Client: The target is a Hyphobacterium type II toxin-antitoxin system RelE/ParE family toxin: MPKVEYSERARANIKDIGRYTILNWGAQQADKYVGELLQRIEQAMEWPEGAPEIMIGDDIVRKLIIAHHVVYYSIEADRVLIRAILHFSQLPDRLRE

The starting nanobody, numbered sequentially, is: QVQLVESGGGLVQPGGSLRLSCAASGFTSRINAMGWYRQAPGKQRELVARFIEEIFIVYADSVKGRFTISGDNAKNTVYLQMNSLKPEDTAVYYCNAKERIRGVVGGYIDYWGQGTQVTVSS

Co-folded model of the target and the binder:
Amino acid sequence: MPKVEYSERARANIKDIGRYTILNWGAQQADKYVGELLQRIEQAMEWPEGAPEIMIGDDIVRKLIIAHHVVYYSIEADRVLIRAILHFSQLPDRLRE
Amino acid sequence: QVQLVESGGGLVQPGGSLRLSCAASGFTSRINAMGWYRQAPGKQRELVARFIEEIFIVYADSVKGRFTISGDNAKNTVYLQMNSLKPEDTAVYYCNAKERIRGVVGGYIDYWGQGTQVTVSS
């Protein structure tokens, strides 16, 4: 099973999601939501080829929808790299390169 | 066998400090989160601080600014530095770890330490 790694952008996305959740719903909800989000990402990466490839600019990536977020990732030789985690409200702007 | 070994509890005066440690061993799969919970007599167990995937740290509102969670990935160990302790922090503190169960939907096992007593009294 490939190793799941998070890019610096994805790590920043996770931290932003957590801070936003704390501000709006408190620490217990942030613990729950961020934990479940990352858990579901890890589970989905047991079958990383399950999502179709898409082109964003010159990059070939895959996307996966979890809760209210889209997870963009790529399959590399020795790992699955999580590239970004964006909320649905961000998608039109984030799909432009 | 999976073991979580807590240490560092004790009796301290208000305003004092303690450092808790939790060493994890015996896991066969990836640990997704480690952290601390506490339970005072007559109360429900509550979150104190948690490290999620070594990316996100969450603190309970009641301990923000006073407690700091940190980790040592090489030793599978998590620490809780507790400063400016108050009588309200008196509780049994439990280490928790979540281990992923491969191939099972929603599959995690929660492991709990036996707890370490922290008593803050004047």

Consultant: Every structure and binding effect here is a computer prediction, not a measurement.

Client: The first round edits the nanobody: I to T at position 55, F to L at 56, R to K at 102 and G to F at 106. Does predicted affinity rise?

Consultant: No, it falls sharply, and no reliable pose emerges. Originally, I55 in CDR2 nestles among target Y6, R11, I14 and K15, while neighboring F56 covers target G18 and V34. Smaller side chains probably underfill this patch.

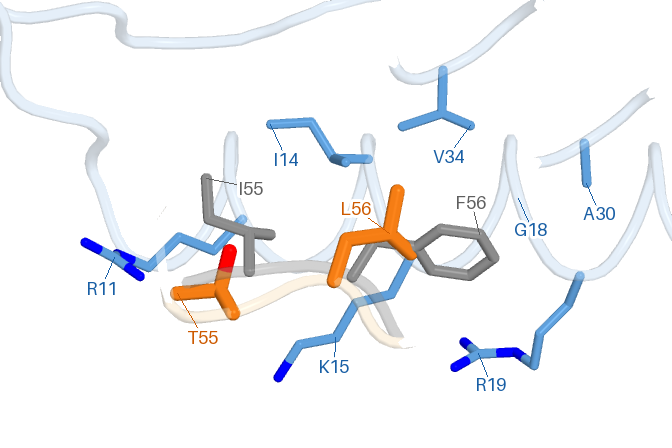
Edits I to T at position 55 and F to L at 56 are overlaid on the earlier pose near target I14 and V34 (old gray, new orange, target blue). In every panel, a dashed line is a polar contact in that particular model; the text follows the consensus of the predictions, so the two can differ.

Client: Do E to N at position 53 and V to S at 105 tighten or loosen the modelled complex?

Consultant: They tighten it and enter the baseline. Position 53 still rests against target L38, but a hydrogen bond to target E42 replaces a likely repulsion between acids. Position 105 only grazes target Q43 either way.

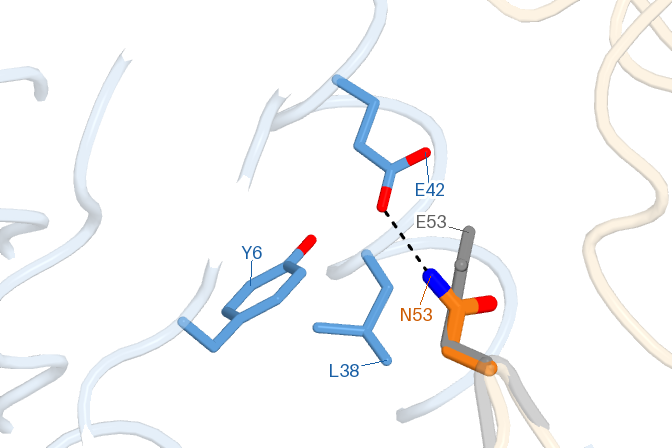
E to N at position 53 appears with target Y6, L38 and E42.

Client: Is predicted binding preserved with R to I at position 30, R to N at 102 and G to T at 107?

Consultant: Essentially, yes; the baseline stays. All three lose their contacts, including CDR1's salt bridge to target E42. New hydrogen bonds from binder G106 and Y108 may compensate.

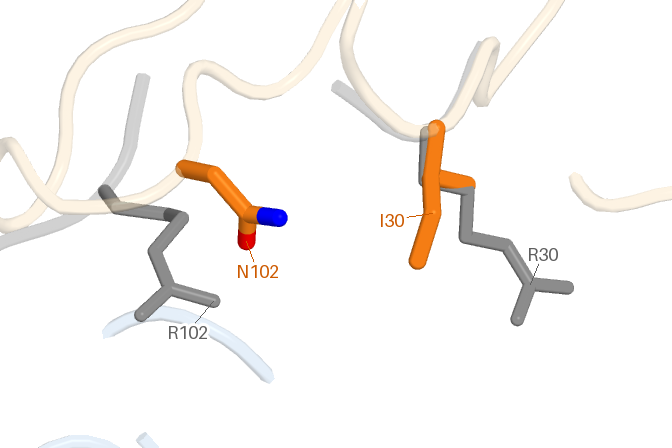
R to I at position 30 and R to N at 102 are overlaid on the new pose.

Client: Do R to M at position 50, I to S at 55 and S to G at 105 gain or lose affinity?

Consultant: They lose heavily in the prediction, leaving no trustworthy pose. Methionine cannot reproduce binder R50's salt bridge to target D31, and serine lacks isoleucine's hydrophobic bulk.

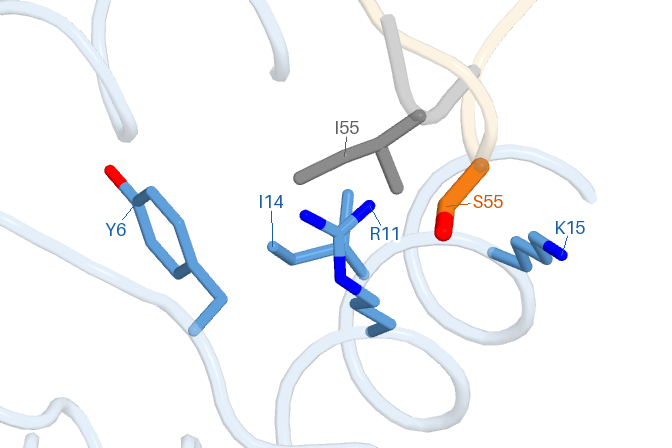
I to S at position 55 is overlaid on the earlier pose beside target Y6 and I14.

Client: Can you tell me how predicted affinity moves with R to Y at position 50, I to S at 55 and G to R at 103?

Consultant: It drops steeply, with no dependable pose. The same CDR2 contacts are at risk, along with binder G103's backbone hydrogen bond to target E46.

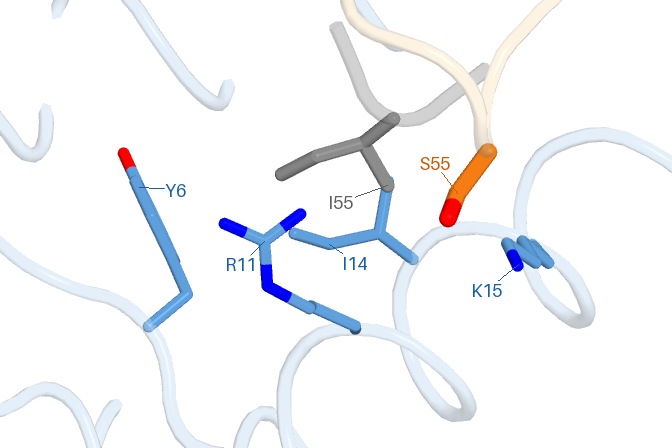
I to S at position 55 is overlaid on the earlier pose near target R11 and K15.

Client: Are E to G at position 54, I to A at 57 and V to T at 104 an improvement or a regression?

Consultant: A predicted improvement, and the new baseline. Binder G54's backbone hydrogen-bonds to target R11, which glutamate only brushed; glycine's flexibility may help. Position 57 still lacks steady contact, and 104 keeps its backbone bond to target Q43.

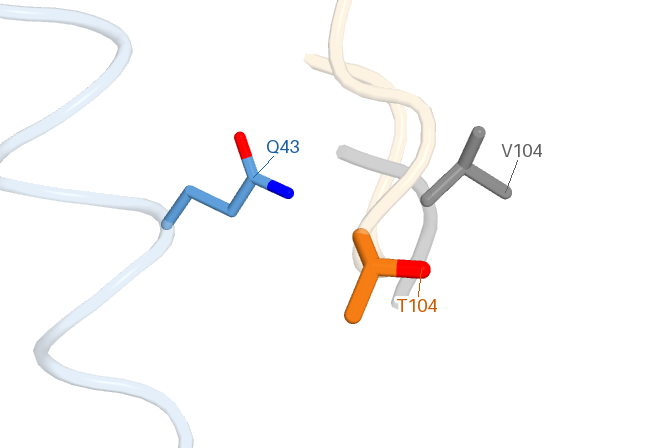
V to T at position 104 appears beside target Q43.

Client: Do I to H at position 52, G to E at 54 and G to Q at 107 raise affinity?

Consultant: Yes, predicted affinity improves, and all three carry forward. Isoleucine offered only packing; histidine also hydrogen-bonds to target D31's side chain and backbone. That plausibly outweighs losing position 54's bond to target R11.

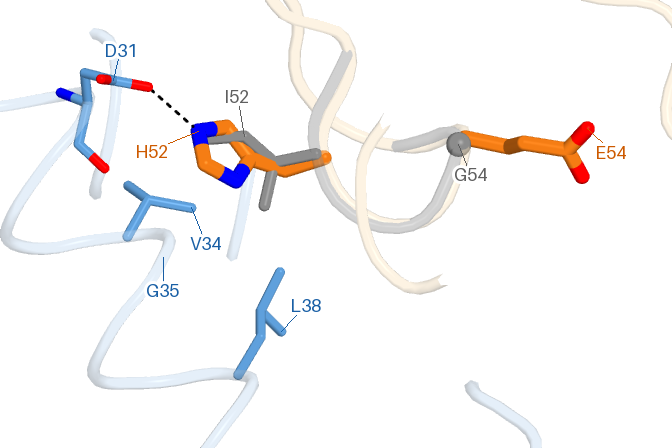
I to H at position 52 and G to E at 54 appear with target D31 and V34.

Client: Do N to R at position 32, E to G at 54, K to Q at 98 and Q to G at 107 tighten or loosen the modelled complex?

Consultant: They tighten it, resetting the baseline. Binder R32 trades a hydrogen bond with target E42 for packing against target Q39. The restored glycines, 54 and 107, make backbone bonds to target R11 and Q39 respectively. No edit earns sole credit.

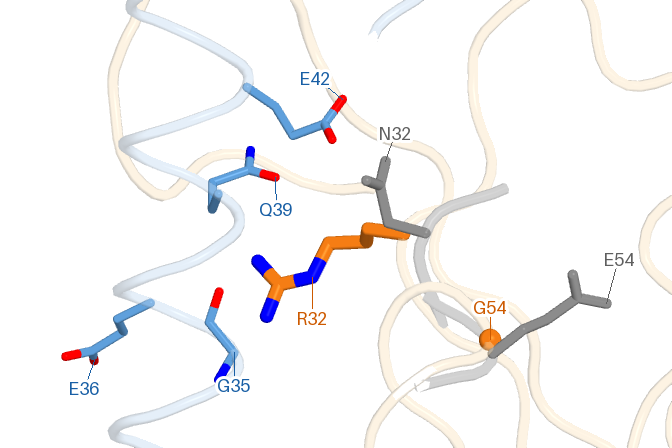
N to R at position 32 and E to G at 54 appear with target Q39 and E42.

Client: Does binding survive R to N at position 30, G to Y at 54, I to P at 55 and R to D at 100?

Consultant: Predicted binding is greatly reduced, with the pose uncertain. The arginines formed salt bridges to target E42 and E46. Aspartate may repel those acids, and proline may distort CDR2.

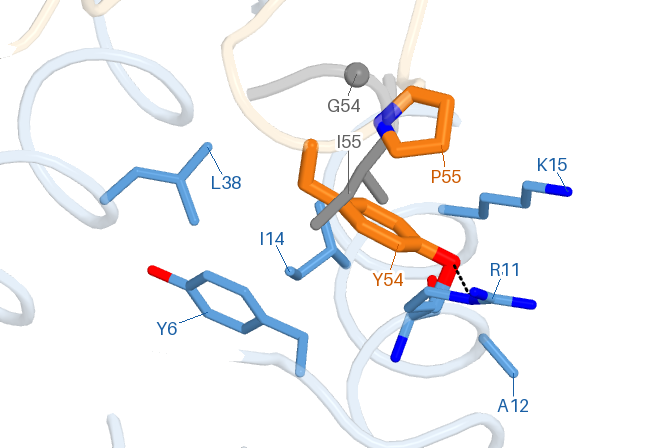
G to Y at position 54 and I to P at 55 appear with target Y6 and R11.

Client: Is affinity gained or lost with N to F at position 53, I to F at 55 and R to S at 100?

Consultant: A large loss is predicted, without a credible pose. The rings may crowd the surface around target Y6 and L38, and serine cannot form the salt bridge to target E46.

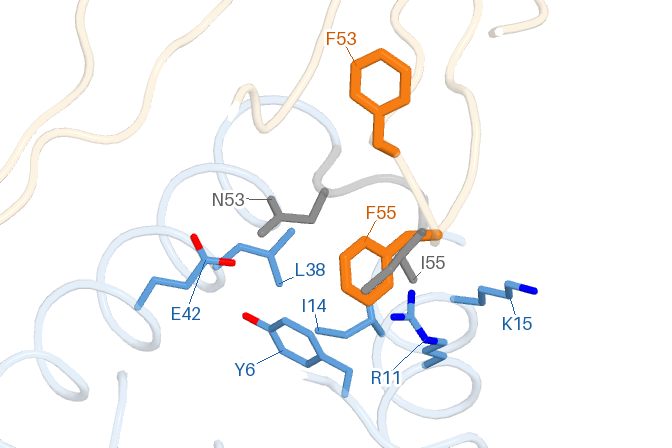
N to F at position 53 and I to F at 55 appear with target Y6 and L38.

Client: Which way does predicted affinity go with R to S at position 50, G to M at 103 and S to L at 105?

Consultant: Far down. The salt bridge to target D31 becomes a simple hydrogen bond, and position 103 loses its backbone bonds to target Q43 and E46.

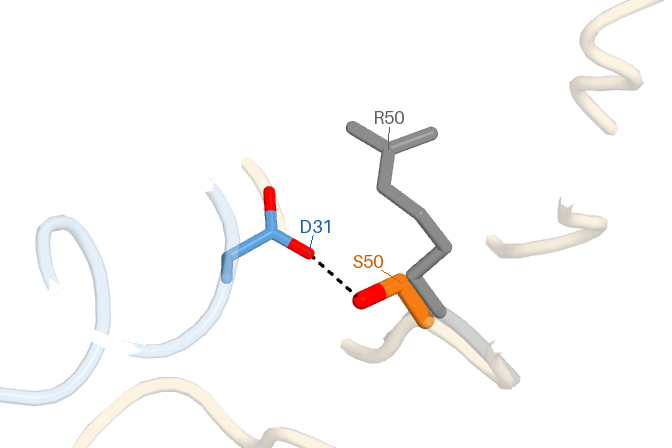
R to S at position 50 appears beside target D31.

Client: Do R to Y at position 100 and S to R at 105 improve on the baseline?

Consultant: They are predicted to perform on par, so it stays. Tyrosine loses the salt bridge to target E46 but still lies against target Q39 and E42, suggesting that packing can suffice here.

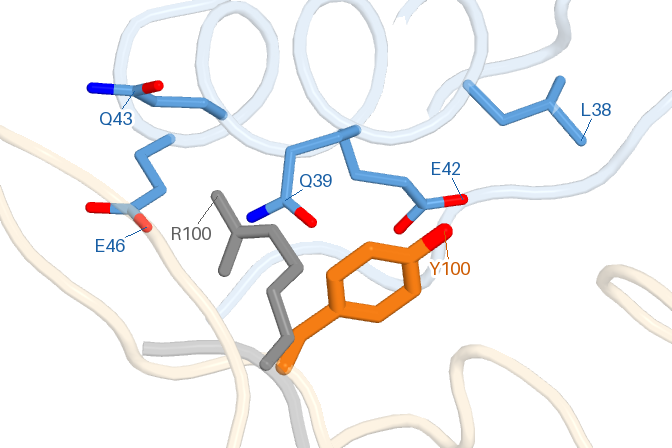
R to Y at position 100 appears with target Q39, E42 and E46.

Client: Do R to D at position 50, I to F at 55, R to F at 100 and G to K at 106 increase predicted affinity?

Consultant: No, they reduce it severely. Binder D50 puts negative charge beside target D31, likely turning attraction into repulsion. Position 55 loses target K15, and 100 loses its salt bridge.

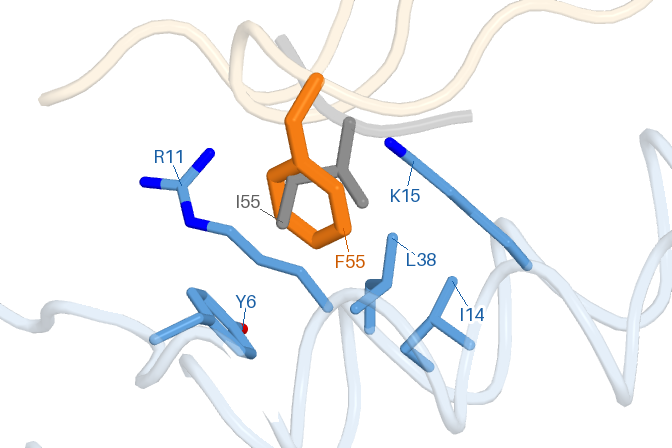
I to F at position 55 appears among target Y6, R11, I14 and K15.

Client: Is the modelled complex tighter or looser with R to K at position 50, N to I at 53 and T to V at 104?

Consultant: Looser. Lysine keeps the salt bridge, but binder I53 cannot hydrogen-bond to target E42. Binder H52 and G54 also lose bonds, so CDR2 may fit less well.

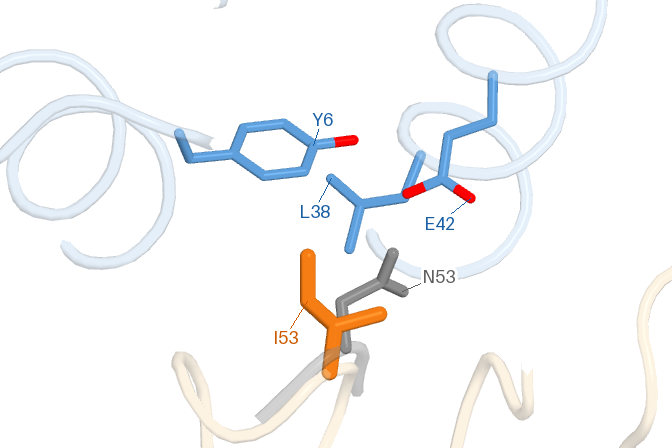
N to I at position 53 appears with target Y6, L38 and E42.

Client: Is predicted binding preserved with R to Y at positions 30 and 32, F to L at 56 and R to T at 100?

Consultant: No, it is much reduced. Salt bridges to target E42 and E46 vanish, and the smaller leucine loses target A30. Binder Y32's new hydrogen bond to target E42 apparently cannot compensate.

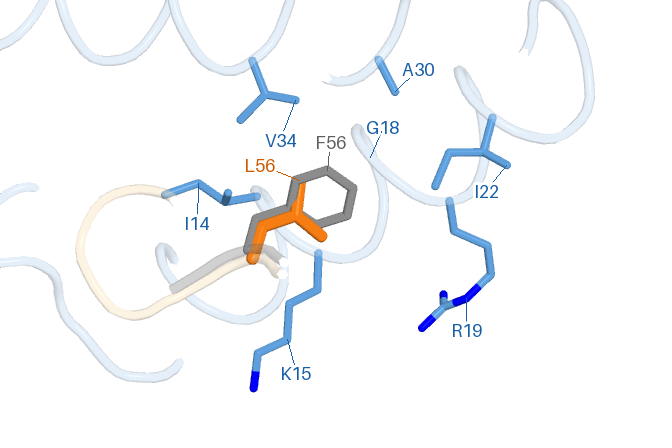
F to L at position 56 appears with target G18, A30 and V34.

Client: Do R to N at position 30, R to A at 102 and G to R at 106 gain or lose affinity?

Consultant: Neither; predicted affinity is conserved, and the baseline stands. Binder N30 swaps the salt bridge to target E42 for a hydrogen bond, and position 102's packing against target E46 seems dispensable.

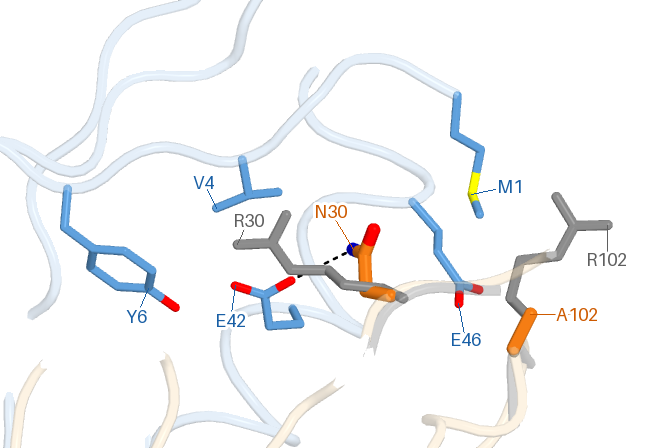
R to N at position 30 and R to A at 102 appear with target E42 and E46.

Client: Can you say whether H to I at position 52 and N to S at 53 add or cost affinity?

Consultant: They cost predicted affinity. Isoleucine retains packing but forfeits the hydrogen bonds to target D31, while the shorter serine scarcely reaches target L38 and E42.

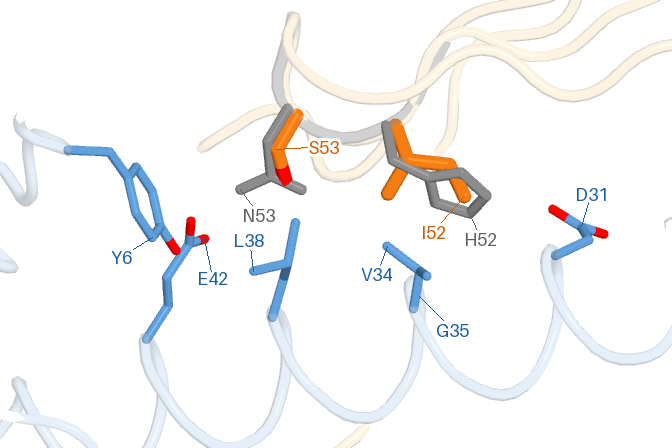
H to I at position 52 and N to S at 53 appear with target D31, L38 and E42.

Client: Is the round with N to S at position 53 and A to E at 57 an improvement or a regression?

Consultant: A predicted regression. Serine again gives up asparagine's packing and hydrogen bond. Position 57 has no steady contact either way, though indirect effects remain possible.

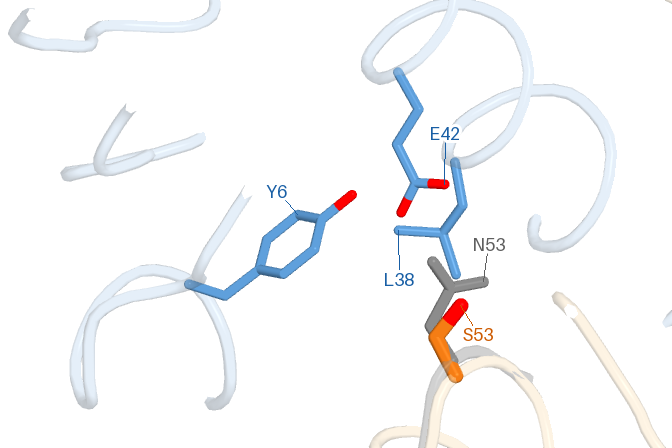
N to S at position 53 appears with target Y6, L38 and E42.

Client: Do R to F at position 50, V to T at 58 and G to K at 103 raise predicted affinity?

Consultant: No, it falls sharply. Binder T58 gains a hydrogen bond to target D31, but position 50's salt bridge and position 103's backbone bonds disappear.

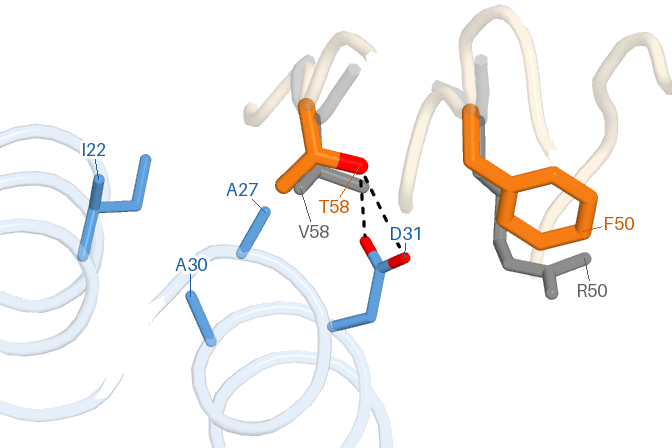
R to F at position 50 and V to T at 58 appear with target A27 and D31.

Client: Which design is best overall?

Consultant: The baseline from round eight, confidently modelled and predicted to bind far better than the start. It carries N to R at position 32, I to H at 52, E to N at 53, E to G at 54, I to A at 57, K to Q at 98, V to T at 104 and V to S at 105: QVQLVESGGGLVQPGGSLRLSCAASGFTSRIRAMGWYRQAPGKQRELVARFHNGIFAVYADSVKGRFTISGDNAKNTVYLQMNSLKPEDTAVYYCNAQERIRGTSGGYIDYWGQGTQVTVSS

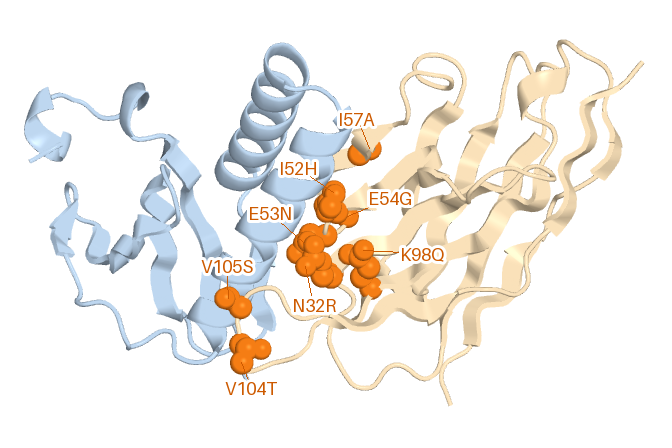
The final complex shows the target pale blue, the binder pale orange and edited side chains as orange spheres.

Client: What does this target want from a binder?

Consultant: The predictions favor a CDR2 that pairs with the target's acids and fills its hydrophobic patch: positive R50 and hydrogen-bonding H52 at target D31, neutral N53 at target E42, and nonpolar I55 and F56 against the helices. In CDR3, they favor a large side chain at 100 and glycine at 103, while 102 and 105 look tolerant.

They disfavor acids facing target D31 or E42, and replacing binder R50 or I55. Since edits always come in groups, these individual preferences remain inferences.